# A minibinder against a DUF6429 family protein

The starting design is a 91-residue helical minibinder that rests its third and fourth helices against a DUF6429 family protein from Gammaproteobacteria. All structures and outcomes here are computed predictions for the interface, not measurements.

Target sequence: MEIDEEKIDEAILALLYLTLHDGDRAWKSFDWDAMNRLHEKGFIGNPVGKAKSVLLTENGLRESERLLQKLFAKDS

Starting design: PSEEAKRRILSKAKELLDKVKKYLGEEDVKELERLYEEGKKSEEKAREFLRSFLIILTNVAVKSGSAQLWADVAIHANIVMEFKKEAAASQ

The predicted pose of the binder on its target:
């Protein structure tokens, strides 16, 4: 079975929004491959390192909220 | 959130945990159950419980590809959103 990585990345980006603290930092212990791909796509800062959180970029903040509403929220 | 809302929301999350815990690692379940019990007395621990469960369940759903586990992720995400809404309302 082929995994649709784009859909997984969208789901994780949406769920990062739910872990936000300090405005734009999110907890980073989600799947490493997805986190690396989200970084490569410009949605989060580099997840490699000792910090337990990453910054969401301006695009990451906007897209994560949009995707949370699209994929997970009950009727908007 | 109020103590009543916190208890109600934590109870919903615990019911889901009990449903899905057979799919989680034993050490993860042990930690989540500890955080749940502590969360009854500490809003910080309640938030930690809800966040940790979200991350753990999502990672299991990714690895398994299970449509049912992804549905459970969606249920828990809405529980987390409810907690955030109640916390904002009680400020």
């Amino acid at each position: 079975m082929e995994i649709d990585e784009e859909k997984i990345d969208e789901a994780i980006l949406a769920l990062l929004y739910l872990t936000l603290h300090d405005g734009d930092r999110a907890w980073k212990s989600f799947d490493w491959d997805a986190m690396n791909r989200l970084h490569e796509k410009g949605f989060i800062g580099n997840p490699v390192g000792k910090a337990k959180s990453v910054l969401l970029t301006e695009n990451g903040l906007r897209e994560s909220e949009r995707l949370l509403q699209k994929l997970f929220a009950k009727d908007s | 959130p109020s103590e009543e809302a916190k208890r109600r929301i934590l109870s919903k999350a615990k019911e889901l945990l009990d449903k899905v815990k057979k799919y989680l690692g034993e050490e993860d379940v042990k930690e989540l159950e500890r955080l749940y019990e502590e969360g009854k007395k500490s809003e910080e621990k309640a938030r930690e419980f809800l966040r940790s469960f979200l991350i753990i369940l999502t990672n299991v759903a990714v690895k398994s590809g299970s449509a049912q586990l992804w549905a459970d992720v969606a249920i828990h995400a809405n529980i987390v959103m409810e907690f955030k809404k109640e916390a904002a309302a009680s400020q």

Binder helix 3 runs along target W27 and the loop from S29 to D31, while helix 4 covers target A11, L18, L68 and F72. Most contacts are nonpolar, and binder N59, N78 and K84 add hydrogen bonds to the target's backbone. Each mutant is compared with the parent sequence, the best design up to that point.

## Helix 4 beside target L18 and F72

Binder K84 touches target L18 and hydrogen-bonds to its backbone. Does K to L at position 84 sacrifice predicted binding strength?

Result: No, predicted strength improves, and this mutant becomes the parent sequence. Leucine gives up the hydrogen bond but stays against L18. Binder R51 gains hydrogen bonds to the backbone of target L18 and L20, and binder I55 reaches target W27. Pairing leucine with leucine may let this edge settle more closely.

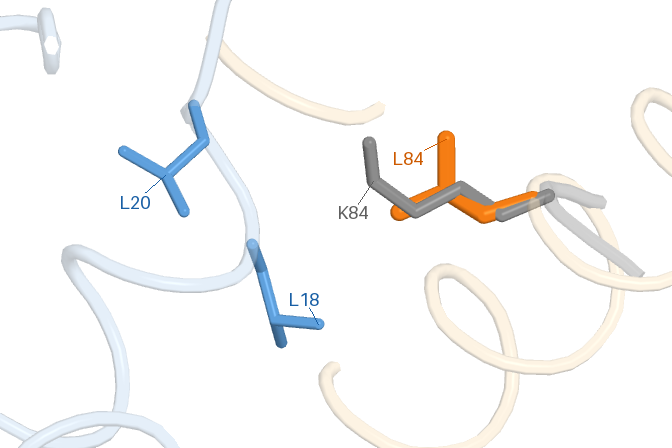
K to L at position 84 near target L18 and L20, with the old side chain gray, the new one orange and target residues blue. These views use one predicted model apiece and draw its polar contacts as dashes; a bond that most other predictions lack is treated as absent in the text.

Binder A74 lies against target F72. With A to P at position 74, is the mutant predicted to hold the target more tightly?

Result: Seemingly not; its modelled grip loosens, and the mutation is dropped. Proline still meets F72, but binder N78 loses a hydrogen bond that the parent makes to the backbone of target K74. Proline constrains the backbone and may shift helix 4 in this setting.

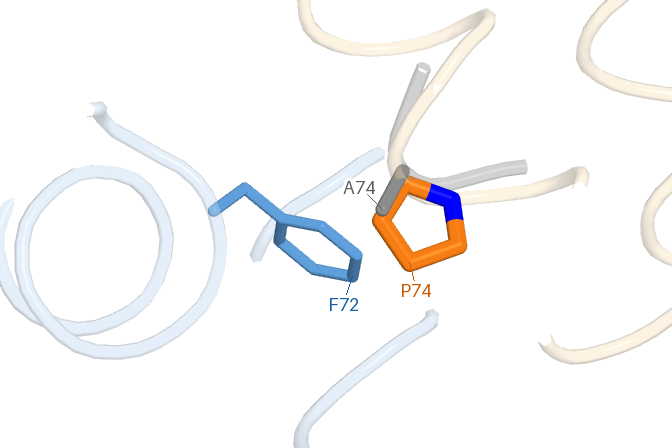
A to P at position 74, with target F72.

## Helix 3 near target W27

Binder I55 contacts target W27, S29 and F30. What is the expected effect of I to M at position 55?

Result: It is expected to diminish binding greatly, so the parent stays. No reliable bound arrangement emerges. The long, flexible methionine may fit this spot less well than a compact, branched side chain.

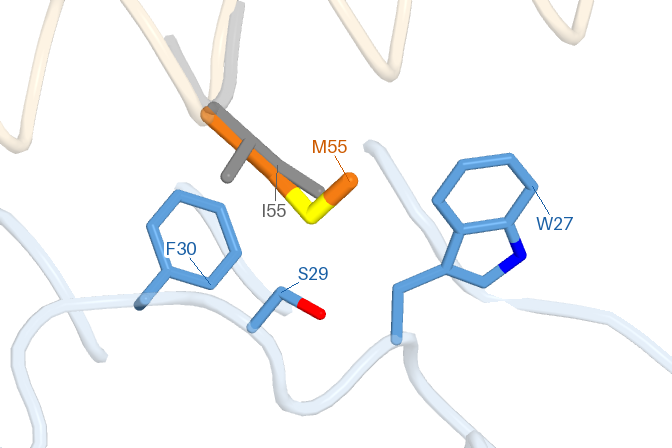
I to M at position 55, with target W27, S29 and F30.

Binder R51 bonds to the backbone of target L18 and L20, and N78 to that of target F72 and K74. Binder V80 and L84 touch target L18. Do R to F at position 51, N to E at 78, V to S at 80 and L to F at 84 together raise, lower or preserve predicted binding?

Result: They lower it sharply in the prediction and are discarded. The backbone hydrogen bonds from 51 and 78 vanish, and serine hardly reaches L18. Binder E78 forms a salt bridge with target K74 and both phenylalanines make contact, apparently without making up the loss. No single mutation can be blamed.

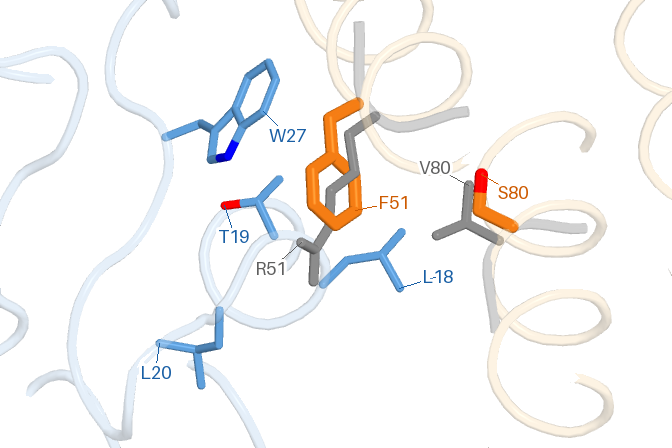
R to F at position 51 and V to S at 80, with target L18, T19, L20 and W27.

Binder S52 only grazes target W27. Does S to F at position 52 sacrifice predicted binding strength?

Result: No, predicted strength is about the same, and the parent is kept. Phenylalanine also just brushes W27, so its ring is probably poorly placed to stack there.

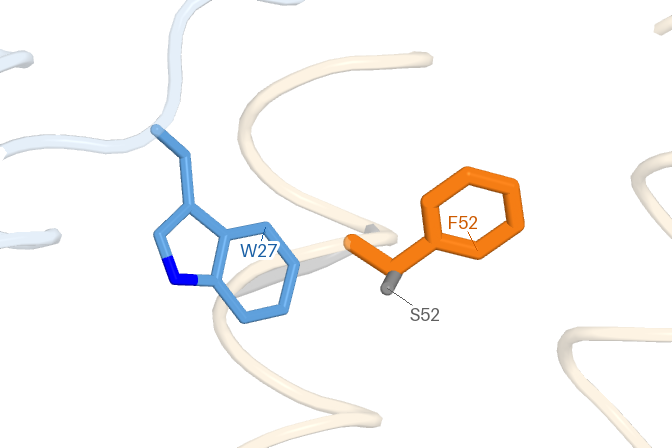
S to F at position 52, with target W27.

Binder I55 still sits against target W27, S29 and F30. With I to V at position 55, is the mutant predicted to hold on more tightly?

Result: Seemingly yes, and it becomes the parent sequence. Valine keeps S29 and F30 but lets go of W27 in this model. It retains isoleucine's branching with one carbon fewer, which may let helix 3 sit closer to the target's loop.

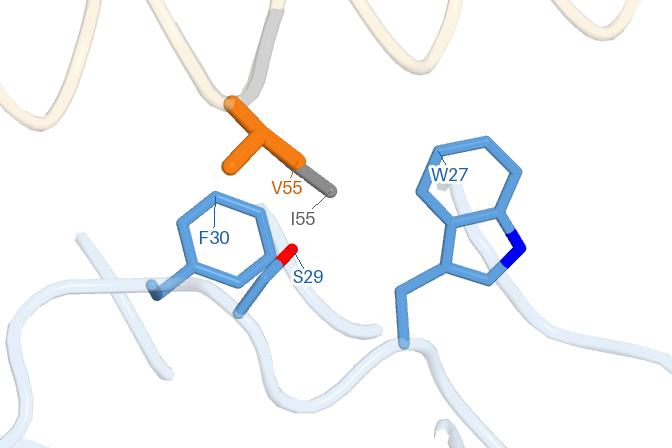
I to V at position 55, with target W27, S29 and F30.

## The backbone hydrogen bonds and their neighbours

Binder N78 hydrogen-bonds to the backbone of target F72 and K74. What effect is N to M at position 78 expected to have?

Result: It is expected to weaken binding greatly and is not kept. Methionine makes only glancing contact with F72, although binder W70 picks up target I8. The likely cost is the loss of the amide that pairs with the target's exposed backbone.

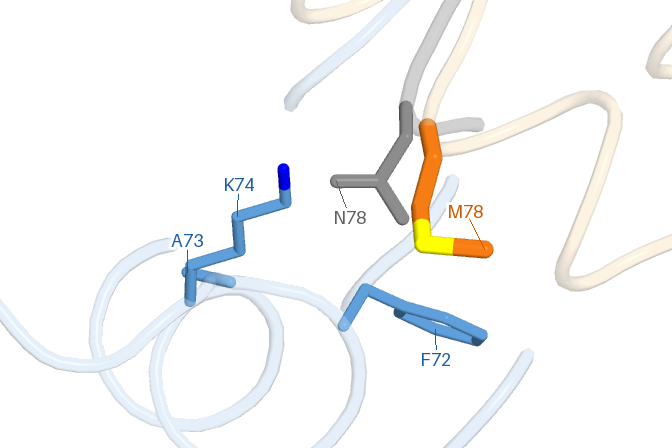
N to M at position 78, with target F72, A73 and K74.

Binder E48 skims target W27, T58 touches target L15 and F30, N59 bonds to the backbone of target S29 and D31, and A77 meets target F72. Do E to M at position 48, T to E at 58, N to S at 59 and A to I at 77 raise, lower or preserve predicted binding?

Result: Predicted binding falls steeply, with no dependable placement of the binder, and the parent stands. A charge among nonpolar residues at 58 and a shortened side chain at 59 are plausible causes, though this mutant cannot separate them from the rest.

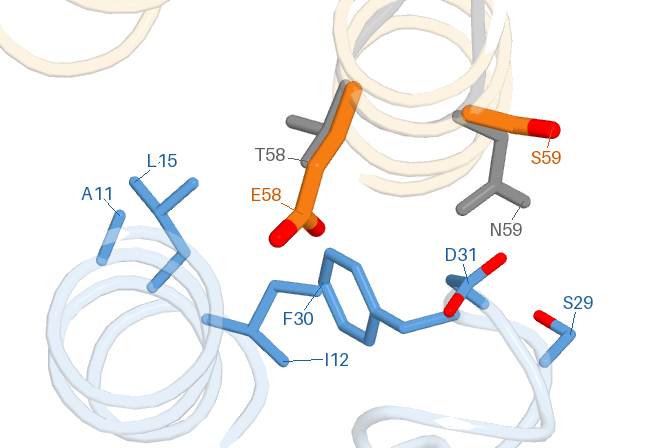
T to E at position 58 and N to S at 59, overlaid on the parent's pose, with target A11, I12, L15, S29, F30 and D31.

Binder R51 and N78 bond to the target's backbone, L54 touches target L15 and L18, and V55 touches target S29 and F30. Do R to L at position 51, L to W at 54, V to P at 55 and N to G at 78 sacrifice predicted strength?

Result: Yes, a great deal of predicted strength is lost, and none is kept. The model finds no convincing complex. Removing hydrogen-bonding groups, adding bulk and putting proline in mid-helix could each contribute.

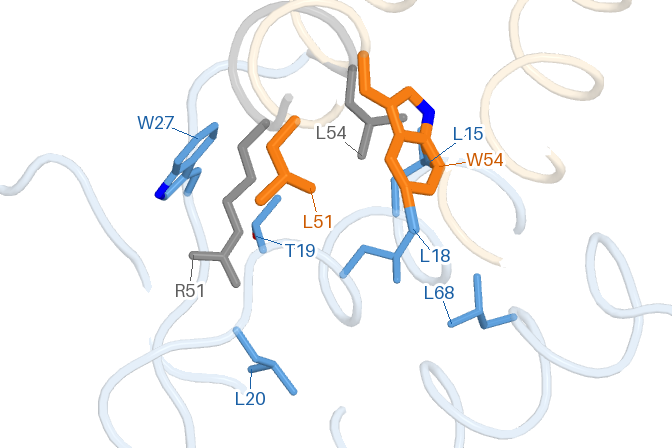
L to W at position 54 and R to L at 51, with target L15, L18, T19, L20, W27 and L68.

## The nonpolar face across both helices

Binder K12 and G25 make no lasting target contact, V73 grazes target L15 and F72, and A74 touches F72. With K to E at position 12, G to K at 25, V to L at 73 and A to P at 74, is the mutant predicted to hold on more tightly?

Result: Seemingly yes, and all four mutations enter the parent sequence. Binder L73 now rests firmly on L15, P74 stays on F72, and positions 12 and 25 remain off the interface. Binder T58 gains target I12, and W70 gains target I3. Leucine's longer reach may help, but it is not tested alone. Proline by itself was unfavorable earlier, so it is either offset here or dependent on its surroundings.

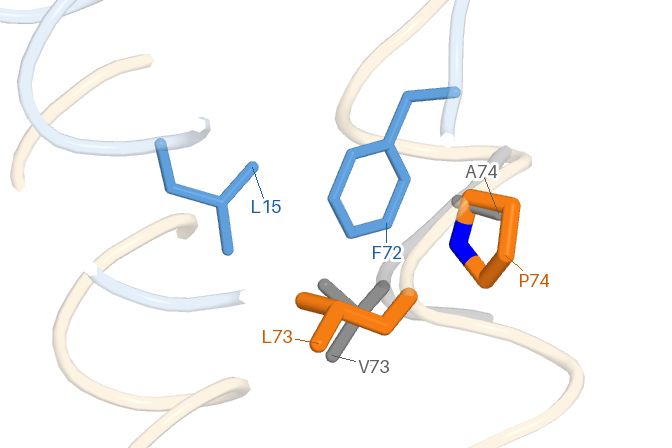
V to L at position 73 and A to P at 74, with target L15 and F72.

In this parent, binder V55 touches target W27 as well as S29 and F30. What is the expected effect of V to I at position 55?

Result: It is expected to diminish binding, so valine stays. Isoleucine meets the same residues, and the contacts do not explain the difference. The outcome does agree with the earlier preference for the smaller side chain.

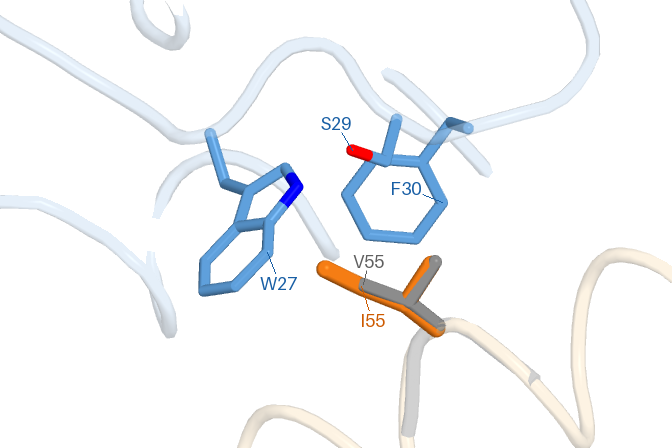
V to I at position 55, with target W27, S29 and F30.

Binder G65 and A67 brush target M1, W70 spans target M1, I3, I8 and A11, and L84 now only skims target L18. Do G to V at position 65, A to M at 67, W to I at 70 and L to K at 84 raise, lower or preserve predicted binding?

Result: They lower it greatly in the prediction, leaving no trustworthy pose, and are set aside. Isoleucine probably cannot cover the patch that tryptophan does, and losing glycine may strain the binder's loop, but the effects are not isolated.

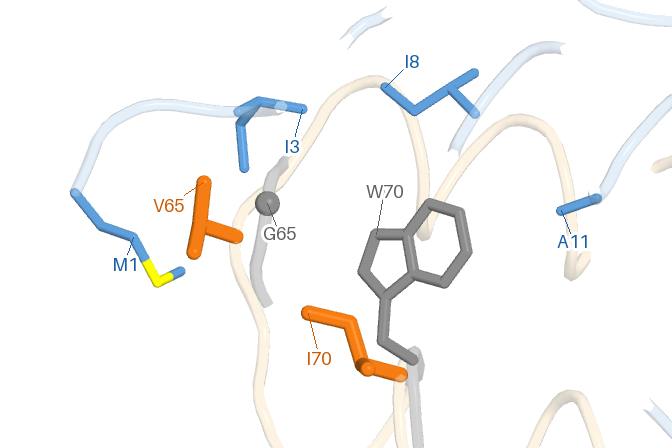
W to I at position 70 and G to V at 65, with target M1, I3, I8 and A11.

Binder R51 and N78 hold their backbone hydrogen bonds, V55 lies against the target's loop, and M81 touches target L18, L68, F72 and A73. Do R to I at position 51, V to I at 55, N to Q at 78 and M to L at 81 sacrifice predicted strength?

Result: Yes, predicted strength drops, and the parent is unchanged. Position 51 loses its hydrogen bonds, though binder R47 gains one to the backbone of target L20. Binder Q78 keeps the bond to F72 only, and L81 touches just L18. Isoleucine at 55 is unfavorable alone, so the share of the others is uncertain.

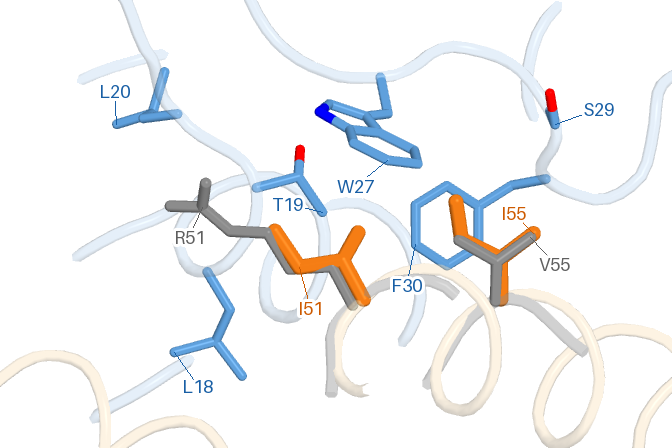
R to I at position 51 and V to I at 55, with target L18, T19, L20, W27, S29 and F30.

Binder L73 rests on target L15. With L to Y at position 73, is the mutant predicted to grip more tightly?

Result: Seemingly not; its modelled grip is far looser, and leucine stays. No credible complex is predicted. Tyrosine's rigid ring and hydroxyl probably fit badly in a nonpolar space that accepts valine or leucine.

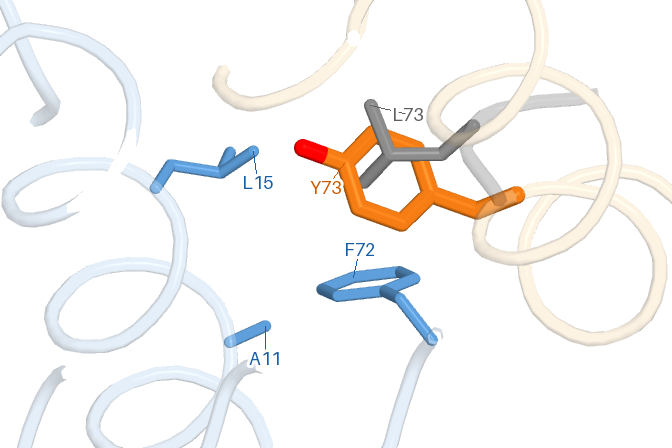
L to Y at position 73, with target A11, L15 and F72.

## The periphery and the face of helix 3

Binder D18, in helix 1, has no persistent target contact. What effect is D to E at position 18 expected to have?

Result: Essentially none is expected, and the parent is kept. Glutamate carries the same charge and also stays clear of the target.

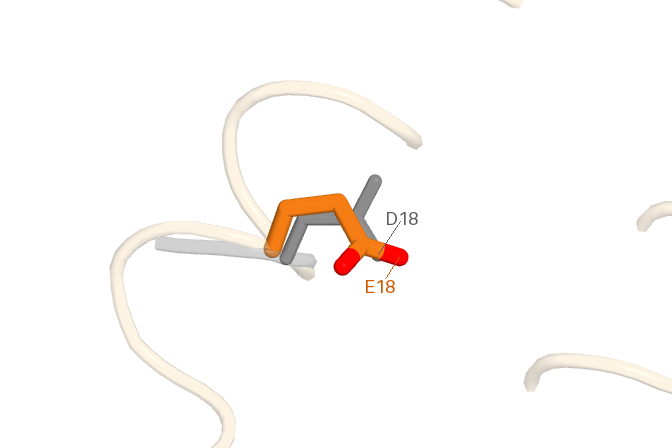
D to E at position 18, with no target residue near enough to draw.

Binder I79 is in helix 4 but does not steadily touch the target. Does I to L at position 79 raise, lower or preserve predicted binding?

Result: It roughly preserves it in the prediction and is not adopted. Leucine makes no lasting contact either, so this similar side chain likely changes little.

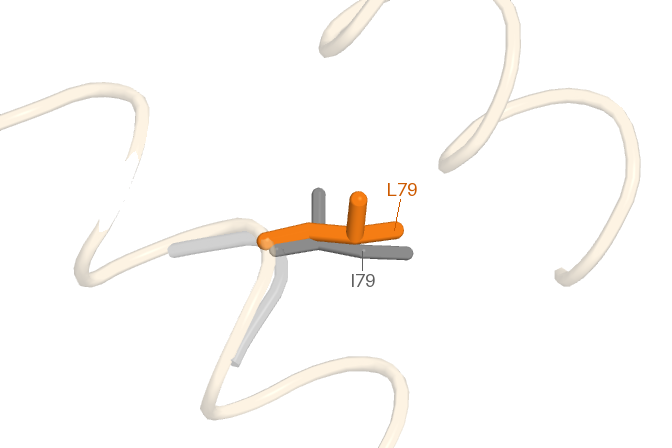
I to L at position 79, with no target residue close enough to show.

Binder V62 touches target I8 and D31. Does V to L at position 62 sacrifice predicted strength?

Result: Yes, the predicted loss is large, and valine stays. Leucine reaches the same residues, but binder W70 loses target A11. The extra bulk may prop the surfaces apart.

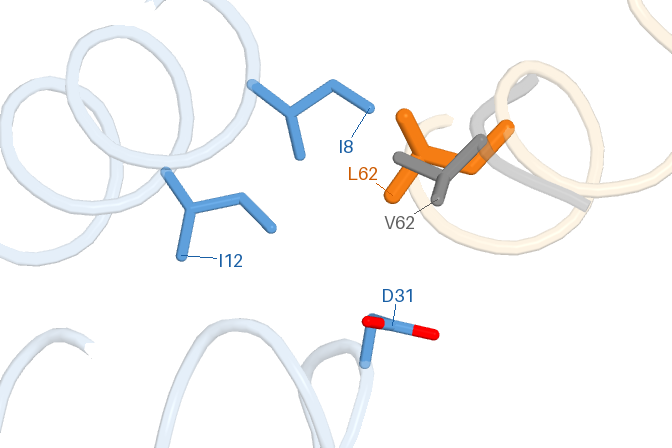
V to L at position 62, with target I8, I12 and D31.

Binder L54 lies against target L15 and L18. With L to Y at position 54, is the mutant predicted to hold on more tightly?

Result: Seemingly not; its modelled grip weakens severely, and the mutation is dropped. The binder cannot be placed with confidence. As with the mutant containing tryptophan here, an aromatic ring may be too large for the space.

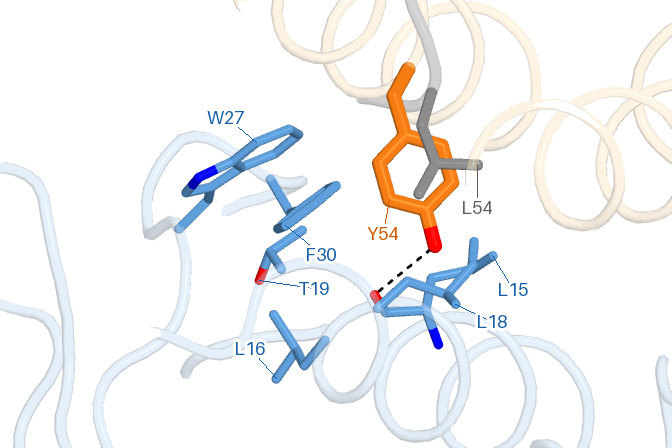
L to Y at position 54, with target L15, L16, L18, T19, W27 and F30.

Binder N59 touches target F30 and bonds to the backbone of target S29 and D31. What is the expected effect of N to S at position 59?

Result: It is expected to diminish binding greatly, so asparagine stays. Serine makes no sustained contact, and binder T58 loses target L15. Although polar, serine is probably too short to bridge the loop as the amide does.

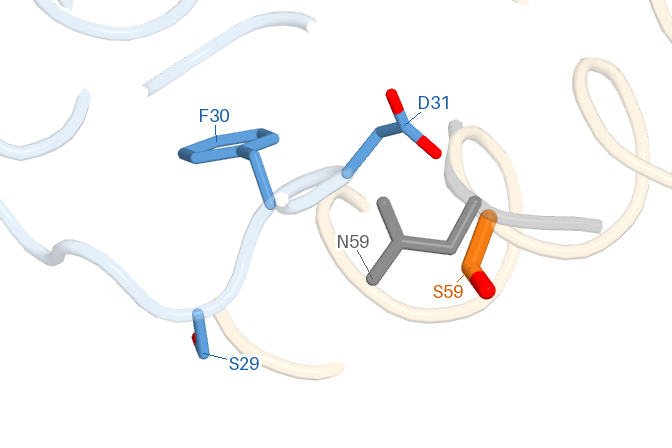
N to S at position 59, with target S29, F30 and D31.

## The whole interface

The best design carries K to E at position 12, G to K at 25, I to V at 55, V to L at 73, A to P at 74 and K to L at 84. It is predicted to bind far better than the start, with a confidently modelled interface that includes a salt bridge from binder E82 to target K74.

Final design: PSEEAKRRILSEAKELLDKVKKYLKEEDVKELERLYEEGKKSEEKAREFLRSFLVILTNVAVKSGSAQLWADLPIHANIVMEFLKEAAASQ

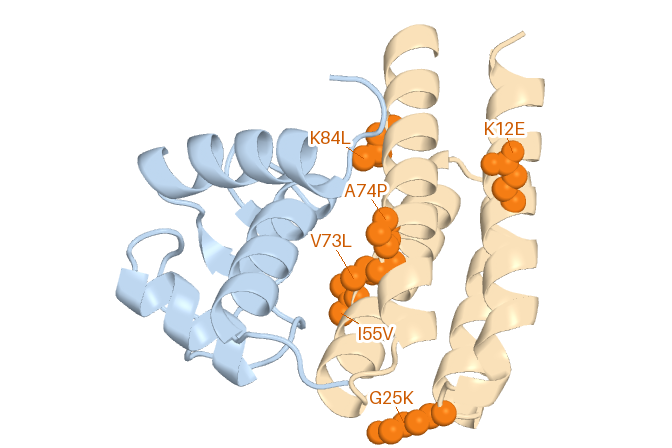
The final complex, with the target pale blue, the binder pale orange and side chains that differ from the start as orange spheres.

## What this target wants

The predictions favor closely fitted nonpolar side chains over the target's helices and F30: leucine at binder position 54, valine at 55 and 62, and leucine over tyrosine at 73. Leucine is also preferred to lysine at 84. Binder T58, W70, A77, V80 and M81 complete this surface, though they are changed only in groups.

Around that surface, the predictions favor side chains that hydrogen-bond to the target's backbone. Asparagine at binder 59 pairs with target S29 and D31, and asparagine at 78 with target F72 and K74. Arginine at binder 51 pairs with target L18 and L20, on less direct evidence.

They disfavor replacing either asparagine, adding length at binder 55 or 62, placing aromatic rings at 54 or 73, and introducing proline at 74 on its own. The substitutions tried at binder 18, 52 and 79 make little predicted difference.